Mutating a nanobody against a DUF952 domain-containing protein

The starting design was a 119-residue nanobody (VHH) modelled against a DUF952 domain-containing protein from Alphaproteobacteria. All structures and outcomes here were predicted by computer, and none was measured. Residues are numbered sequentially along each chain, not by an antibody scheme.

Target sequence: MRTIYKICDAAAWRDAERAAVYRGSADDARDGFIHFSTAPQLAGTLARHYAGKADLKLIAVDAAALGDRLRWEPSRGGELFPHLYGELPISAVTGVHDLATRPDGSHLVPELAP

Starting nanobody: QVQLVESGGGLVQAGGSLRLSCGASGTTSNIKRMGWYRQASGKQRELVASIYRSGNTYYADSVKGRFTISRDNAKNTVYLQMNSLKPEDTAVYYCKAISASVTTLADYWGQGTQVTVSS

The two are predicted to dock like this:
Amino acid sequence: MRTIYKICDAAAWRDAERAAVYRGSADDARDGFIHFSTAPQLAGTLARHYAGKADLKLIAVDAAALGDRLRWEPSRGGELFPHLYGELPISAVTGVHDLATRPDGSHLVPELAP
Amino acid sequence: QVQLVESGGGLVQAGGSLRLSCGASGTTSNIKRMGWYRQASGKQRELVASIYRSGNTYYADSVKGRFTISRDNAKNTVYLQMNSLKPEDTAVYYCKAISASVTTLADYWGQGTQVTVSS
């Protein structure tokens, strides 16, 4: 099973749990798909887009549950990133983690399955 | 429900320039991403450049600095400006659109336009 990860605000995640679906961030809506990361890609995503931000959730998702709407597309550096052309159903979620922050604003990433 | 029509291909000497156009018609409001692919004889089709709904762009390393993708929203048209052309850029160039709604996900392709770069 391939696990992919979404970082989102804790408040947005609470809203998604109530709605049974996560519709993506404002950045996701602007780009036209929900951005995900693999475990090795998370450090770069956090450093590039989330430095200094608190109250984040790390959402583990089973990529196989997303079907043909999940596309692996090249992005920065030519590396393939998972892009979901649609909404994320809560039923595809395999785990939810709090992302703790250090005093300098960096994040403590939990140990993740590959 | 999306039709893509490419134009602008042709024969050009190395070092020259061409501008490809791709006009989109039909149900264009659900297009999330458009791009240019190319296929040289005996090779697999490869992504050259794409433009997201946001206007953000991606380029393959082989064309960075030489090719520019852009969009004219008023005309539903995507362009590929190709400068400093090399013989290895010779290929059929295809326009692609990804369209996604709640009920559908579809890829649309143009028929392709030949670009030939002579040495």
């Amino acid at each position: 099973m391939r696990t992919i990860y979404k970082i989102c605000d804790a408040a947005a995640w609470r809203d998604a749990e109530r709605a049974a679906v996560y519709r993506g961030s404002a950045d996701d809506a602007r780009d036209g798909f929900i951005h995900f990361s693999t475990a090795p890609q998370l450090a770069g995503t956090l450093a590039r887009h989330y430095a200094g931000k608190a109250d984040l959730k790390l959402i583990a998702v089973d990529a196989a549950a997303l079907g043909d709407r999940l596309r692996w597309e090249p992005s920065r550096g030519g590396e393939l990133f998972p892009h979901l052309y649609g909404e994320l159903p809560i039923s595809a979620v395999t785990g939810v983690h709090d992302l703790a922050t250090r005093p300098d604003g960096s994040h403590l990433v939990p140990e993740l399955a590959p | 429900q999306v039709q893509l029509v490419e134009s602008g291909g042709g024969l050009v000497q190395a070092g020259g320039s061409l501008r490809l156009s791709c006009g989109a018609s039909g149900t264009t409001s659900n297009i999330k991403r458009m791009g240019w692919y190319r296929q040289a004889s005996g090779k697999q089709r490869e992504l050259v450049a794409s433009i997201y709904r946001s206007g953000n762009t991606y380029y393959a390393d082989s064309v960075k600095g030489r090719f520019t993708i852009s969009r004219d929203n008023a005309k539903n048209t995507v362009y590929l400006q190709m400068n400093s052309l090399k013989p290895e850029d010779t290929a059929v160039y295809y326009c692609k659109a990804i369209s996604a709604s709640v009920t559908t996900l579809a890829d649309y392709w143009g028929q392709g336009t030949q670009v030939t770069v002579s040495s």

In the starting model, CDR1 placed K32 against target G32 and Y85, while its R33 formed a salt bridge with target E73. In CDR2, Y52 rested on target F33, and S54 packed and hydrogen-bonded against the helical target residues R30 and D31. Nanobody Y58 covered target P74 and S75, and framework L47 also met P74. CDR3 laid I98 and A100 on target Y85 and L105 on target R69 and R71, with backbone hydrogen bonds running from S101, V102 and T104 to R69. Nanobody D107 paired with target R71, and the like-charged nanobody K96 sat close by.

Every mutation below is in the nanobody. Each variant was built on and compared with the parent, meaning the best design up to that point.

The first variant combined R53→I in CDR2 with L105→I in CDR3. R53 had only grazed target A29, R30 and D31, while L105 had lain against target R69 and R71. Predicted binding with the pair improved. I53 settled on target D31, and I105 extended its position's contacts to target D68 and Y85. Nanobody V102 gained packing and a backbone-to-backbone hydrogen bond with target E87. In exchange, K32 left target G32, and the hydrogen bonds from S54 to target D31 and S101 to target R69 disappeared. Closer nonpolar packing may explain the gain, though neither mutation could be credited alone. Both were carried forward.

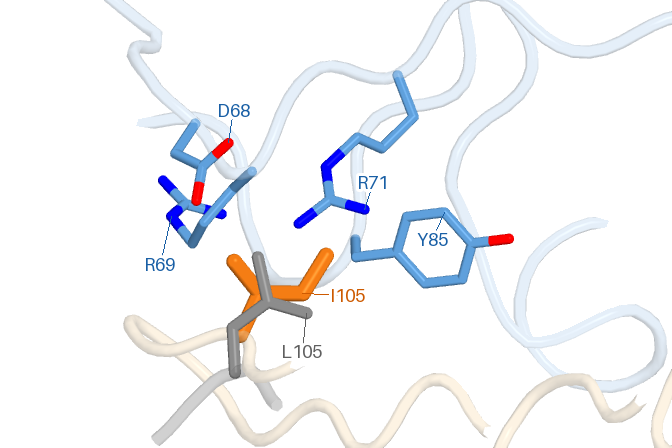
L105→I beside target D68, R69, R71 and Y85, with the old side chain in gray, the new one in orange and target residues in blue. Only one of the repeated predictions is pictured each time, with dashes for its possible hydrogen bonds; the text counts only contacts that most of the models share.

A100→V enlarged a CDR3 residue that had rested on target Y85. Once it was made, the predicted interaction was severely undermined, and the model could no longer place the nanobody reliably. With no trustworthy contacts to inspect, one possible explanation was that the space beside Y85 suited a methyl group but could not take a branched side chain. The parent kept A100.

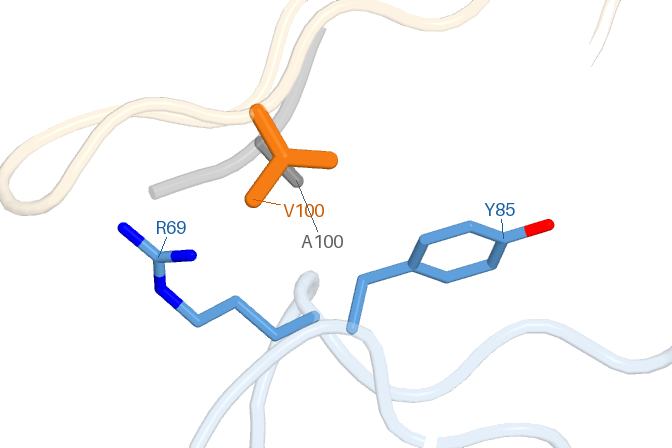
A100→V with target R69 and Y85.

T104→V exchanged a hydroxyl for a methyl group at a CDR3 position that now only skimmed target R69. Affinity was predicted to decrease. Valine was just as peripheral, but V102 lost its hold on target E87 and I105 left target D68, while the S54 and S101 hydrogen bonds returned. Since the two side chains are close in size, the threonine hydroxyl may have helped shape the loop. T104 stayed.

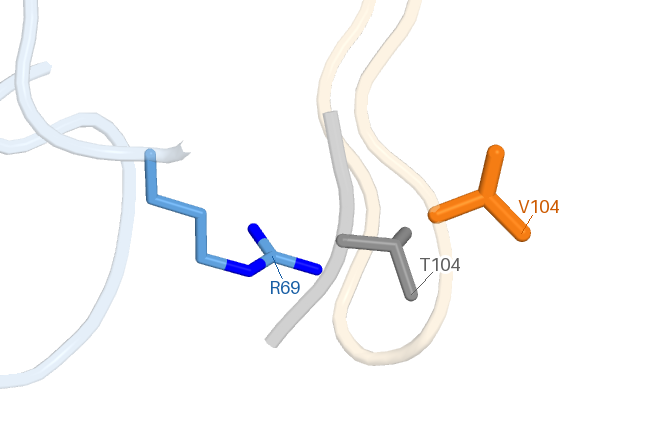
T104→V next to target R69.

V102→S put a small polar residue into CDR3 where valine had packed on target E87 and made backbone hydrogen bonds with both E87 and R69. Against the parent, this variant was expected to bind more weakly. Serine retained the R69 bond but neither contact with E87, and I105 again lost target D68. A nonpolar side chain lying along the glutamate's carbon stem probably helped hold the two backbones together. The mutation was dropped.

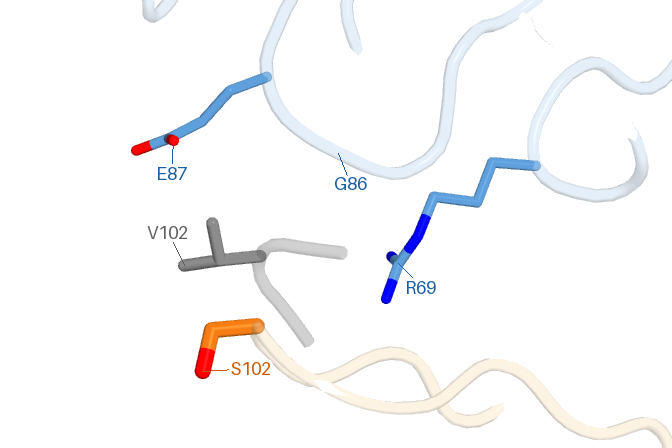
V102→S with target R69, G86 and E87.

I105→V shortened the side chain that sat among target D68, R69, R71 and Y85. Predicted binding held at about the parent's level. Valine reached the same residues, and S54 recovered its hydrogen bond to target D31. A branched nonpolar group seemed sufficient here, with isoleucine's extra carbon adding little. The parent remained unchanged.

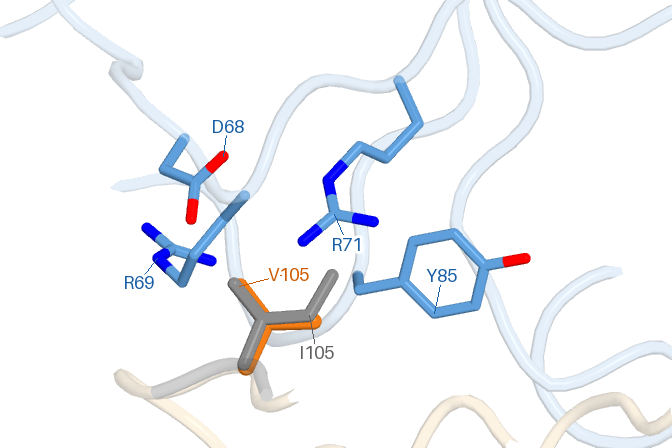
I105→V among target D68, R69, R71 and Y85.

R33→F in CDR1 was paired with I98→M in CDR3. R33 had packed against target E73 and formed a salt bridge with it, and I98 had leaned on target Y85. With both in place, the modelled interaction was greatly weakened. The new phenylalanine scarcely reached E73, whereas methionine still met Y85. Nanobody Y52 picked up contacts with target E73 and P74, but I53 and S54 stopped packing on target D31, and V102 lost its backbone bond to target E87. The missing salt bridge was the likeliest cause, although this variant could not separate the mutations. Neither was kept.

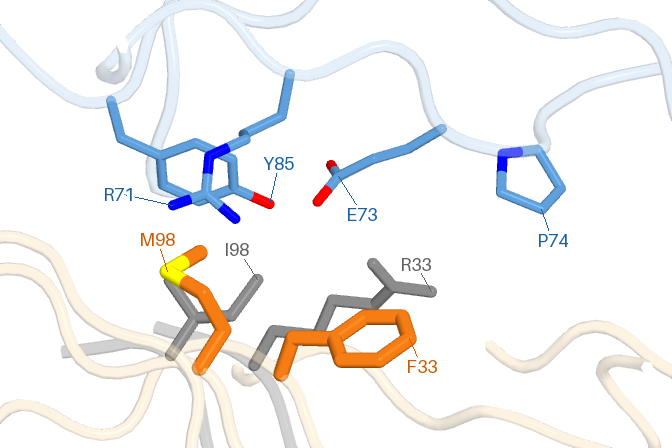
R33→F and I98→M with target R71, E73, P74 and Y85.

N56→I changed a CDR2 residue at the fringe of target D31. Affinity, by the prediction, stayed about where it was. Isoleucine was equally marginal, and nearby S54 traded its packing on D31 for a hydrogen bond. The position appeared too far from the target for added hydrophobicity to matter, and N56 was retained.

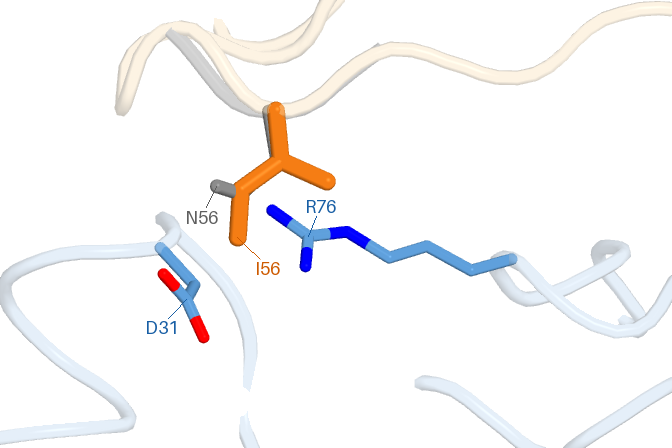
N56→I near target D31 and R76.

K32→D reversed the charge of a CDR1 residue that had lain against target Y85. This variant was predicted to bind far more weakly than the parent and gave no dependable binding pose. Aspartate lacks the long carbon chain that lysine can lay on an aromatic ring, and it would bring negative charge toward a surface already carrying D31, E73 and E87. Either effect could have contributed. K32 stayed.

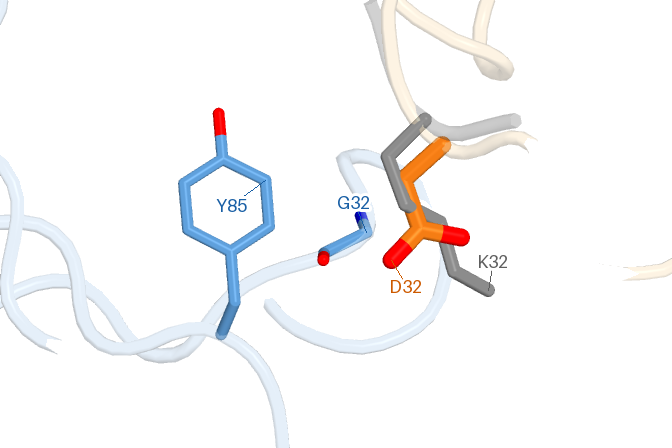
K32→D with target G32 and Y85.

Y58→N in CDR2 came together with T104→Q in CDR3. Y58 had covered target P74, while T104 had little contact beyond a brush with target R69. Computed binding worsened sharply. N58 hydrogen-bonded to the backbone of P74 and touched target S75, Q104 remained peripheral, and V102 came away from target E87. Aromatic rings stack well on proline, so a hydrogen bond may have been a poor substitute. However, replacing T104 had already hurt once, and the loss could not be assigned to Y58→N alone. Both were discarded.

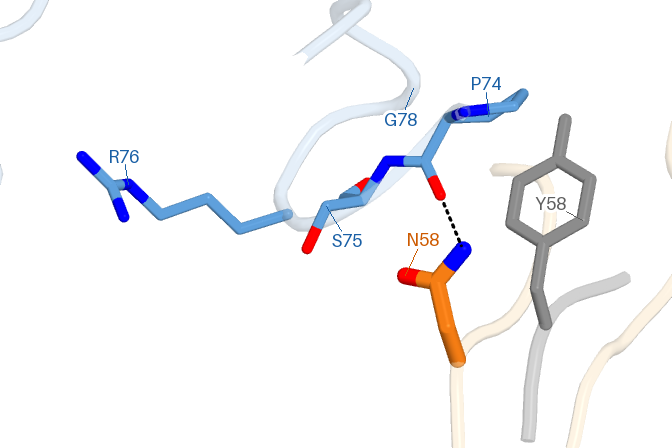
Y58→N with target P74, S75, R76 and G78.

I105→D introduced a negative charge where isoleucine had nestled against target D68, R69, R71 and Y85. Once it was made, the predicted interaction was badly undermined, leaving the nanobody's placement uncertain. Neighboring arginines might seem to invite an acid, but aspartate would give up nonpolar packing, be costly to shield from water and lie near target D68. Given that valine had been tolerated, the site appeared to favor nonpolar contact. I105 was retained.

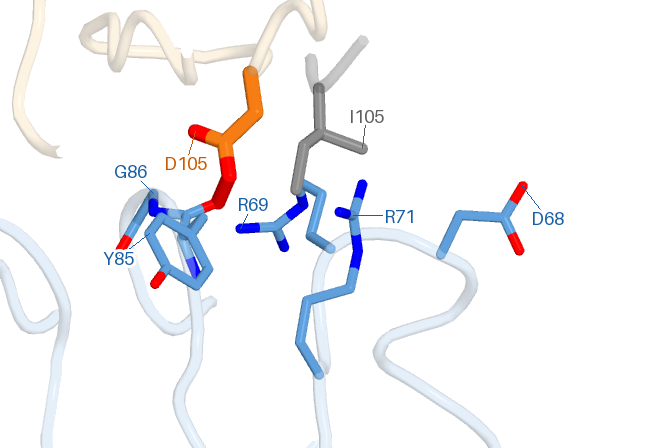
I105→D with target D68, R69, R71, Y85 and G86.

R33→Y, made alone, replaced the CDR1 arginine that paired with target E73. Predicted affinity fell steeply. Tyrosine made only glancing contact with target E73 and Y85, and CDR3 lost its contacts with target E87 and D68. A new touch between nanobody Y58 and target G78 did not compensate. Both aromatic replacements at this position had removed the salt bridge, which supported the inference that E73 needed a positive partner. The parent kept R33.

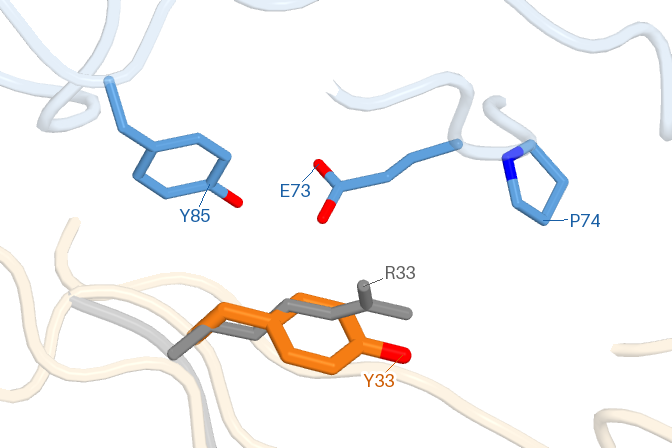
R33→Y with target E73, P74 and Y85.

V102→L lengthened the CDR3 residue that packed on target E87 and bonded through its backbone to E87 and R69. Compared with the parent, this variant was predicted to bind more tightly. Leucine preserved all those contacts, and neighboring T103 gained a backbone hydrogen bond to target R69. Taken with the serine result, this suggested that a larger nonpolar side chain seated the loop better against E87. V102→L joined the parent.

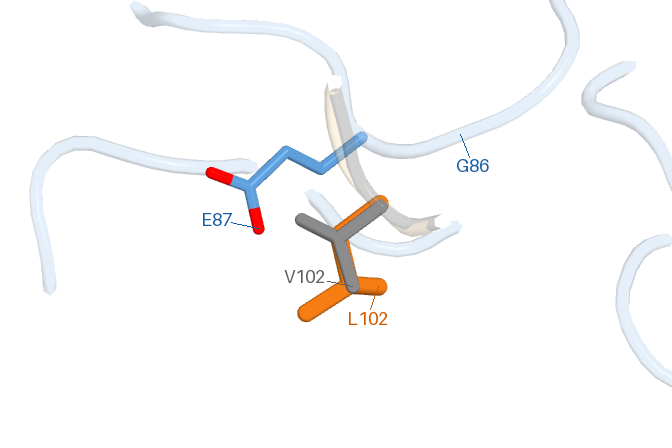
V102→L beside target G86 and E87.

S101→T added a methyl group to a CDR3 residue that lay just at the edge of target Y85 and G86. Modelled binding held roughly steady. Threonine came no closer, and the rest of the interface was unchanged, so the extra methyl apparently found nothing to pack against. S101 stayed.

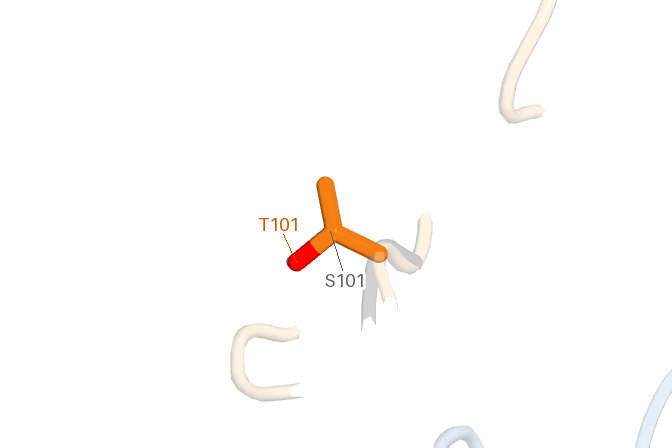
S101→T, with no target residue close enough to be drawn.

S101→P was combined with I105→M. The serine had hardly touched target Y85 and G86, whereas the isoleucine had packed against target D68, R69, R71 and Y85. After these mutations, the predicted interaction was much weaker, and no reliable complex emerged. Proline restricts the backbone and removes its amide hydrogen, which could disturb a loop that binds through its main chain. Flexible, unbranched methionine might also fit less well than isoleucine. The two effects could not be separated, and neither mutation was kept.

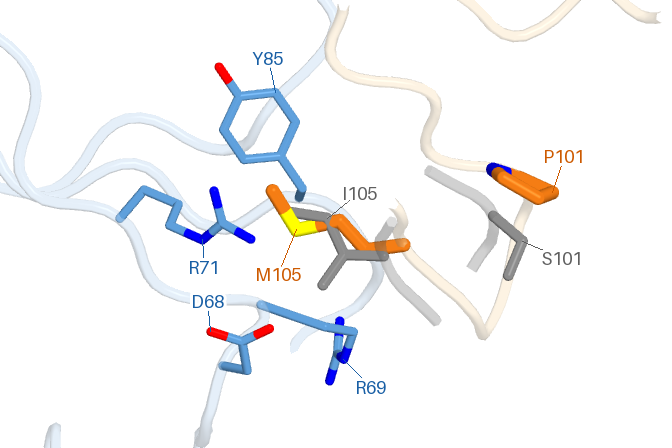
S101→P and I105→M with target D68, R69, R71 and Y85.

T103→E placed an acid at the CDR3 position whose backbone bonded to target R69. Affinity was expected to decrease. Glutamate formed no salt bridge and made little contact with R69 at all. The backbone bond at 103 vanished as one from S101 returned, L102 lost its bond to target E87, and I105 slipped off target D68. The loop seemed to have shifted, perhaps because the new charge was near those acidic target residues. T103 was retained.

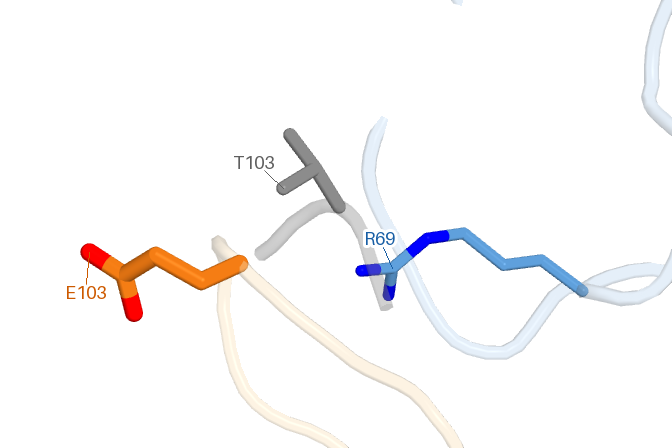
T103→E near target R69, with the old nanobody laid onto the new pose.

L102→I was made together with I105→Q. L102 had packed on target E87 and made backbone bonds to E87 and R69, and I105 had occupied the patch formed by target D68, R69, R71 and Y85. The variant was predicted to bind far more weakly than the parent, with no credible pose. Polar glutamine was the stronger suspect, since aspartate had fared poorly at 105 and isoleucine resembles the valine that had served at 102. Neither was tested alone, however, and both were dropped.

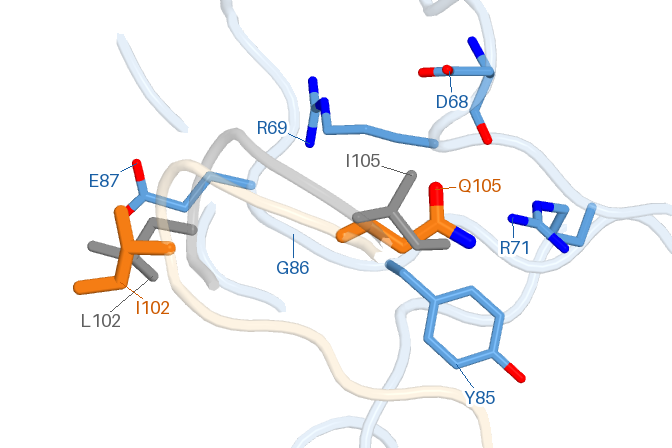
L102→I and I105→Q with target D68, R69, R71, Y85, G86 and E87.

Y52→I removed a CDR2 ring that rested on target F33 and, in the current parent, hydrogen-bonded to target E73. Predicted binding improved greatly. Isoleucine gave up that bond but packed on both target F33 and D31. Nanobody I53 reached target R30, S54 made a backbone-to-backbone hydrogen bond with R30, and nanobody R33 gained a hydrogen bond to target Y85. The smaller side chain probably let CDR2 settle closer to the target helix while still covering F33. Y52→I was carried forward.

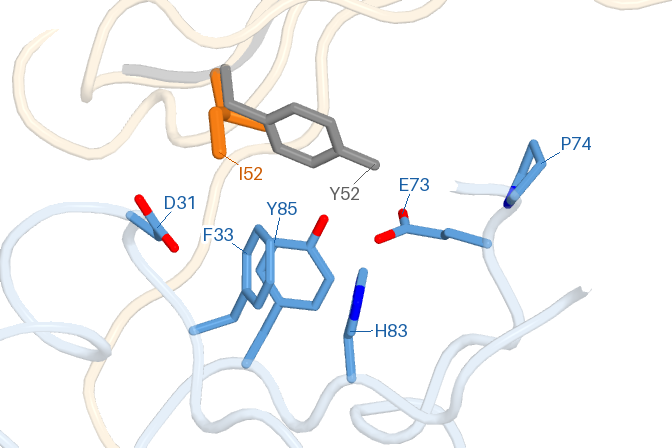
Y52→I with target D31, F33, E73, P74, H83 and Y85.

D107→Q neutralized the CDR3 residue that formed a salt bridge with target R71. Once it was made, the computed interaction was strongly undermined. Glutamine still hydrogen-bonded to R71, but L102 lost its contacts with target E87 and I53 left target R30. A neutral hydrogen bond seemed unable to replace the charge pair, perhaps partly because D107 also offset nanobody K96, which lay close to R71. The parent kept D107.

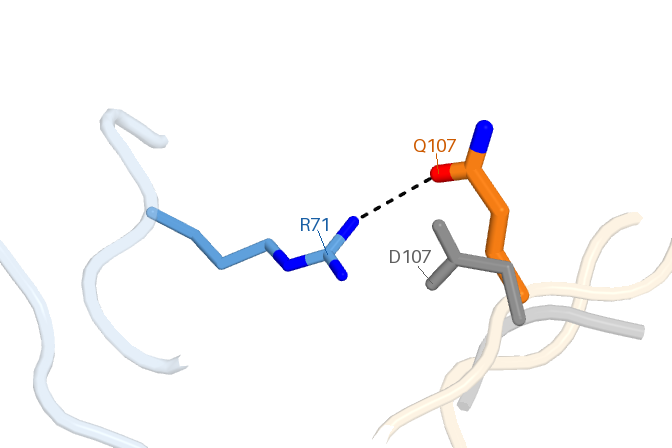
D107→Q beside target R71.

The best design overall carried Y52→I, R53→I, V102→L and L105→I. It had a confidently modelled interface and was predicted to bind far better than the starting nanobody.

Final nanobody: QVQLVESGGGLVQAGGSLRLSCGASGTTSNIKRMGWYRQASGKQRELVASIIISGNTYYADSVKGRFTISRDNAKNTVYLQMNSLKPEDTAVYYCKAISASLTTIADYWGQGTQVTVSS

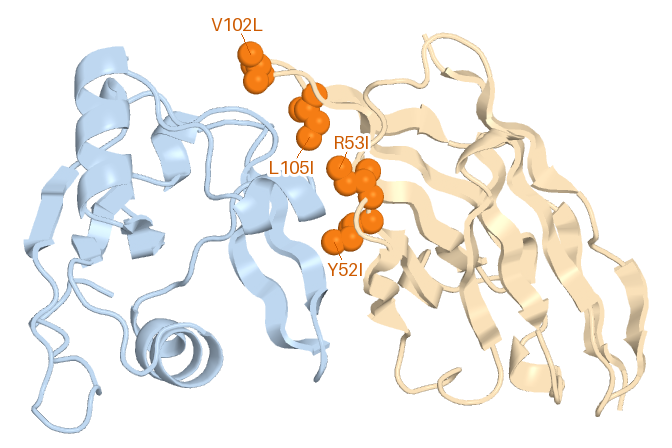
The whole final complex, with the target in pale blue, the nanobody in pale orange and the side chains that differ from the start as orange spheres.

For this target, the predictions favored nonpolar packing anchored by complementary charges. Nanobody R33 paired with target E73 and nanobody D107 with target R71, and uncharged replacements at either position were costly. Target Y85 was best served by keeping K32 and the small A100, with I98 alongside. CDR3 did best with leucine at 102 against target E87, isoleucine or valine at 105 among target D68, R69, R71 and Y85, and threonines at 103 and 104 in the stretch whose backbone bonded to the target. In CDR2, the predictions favored isoleucine at 52 against target D31 and F33. I53 and S54 met target R30 and D31, and Y58 joined L47 on target P74, though their individual contributions were not isolated.

The peripheral positions 56 and 101 tolerated isoleucine and threonine, respectively, without predicted gain. The predictions argued against acids at 32, 103 and 105, valine at 100 and serine at 102, and, less certainly, against proline at 101 or glutamine at 105. Across the variants, new hydrogen bonds alone were a poor guide, and those that lost the backbone pairing between position 102 and target E87 were consistently predicted to bind more weakly.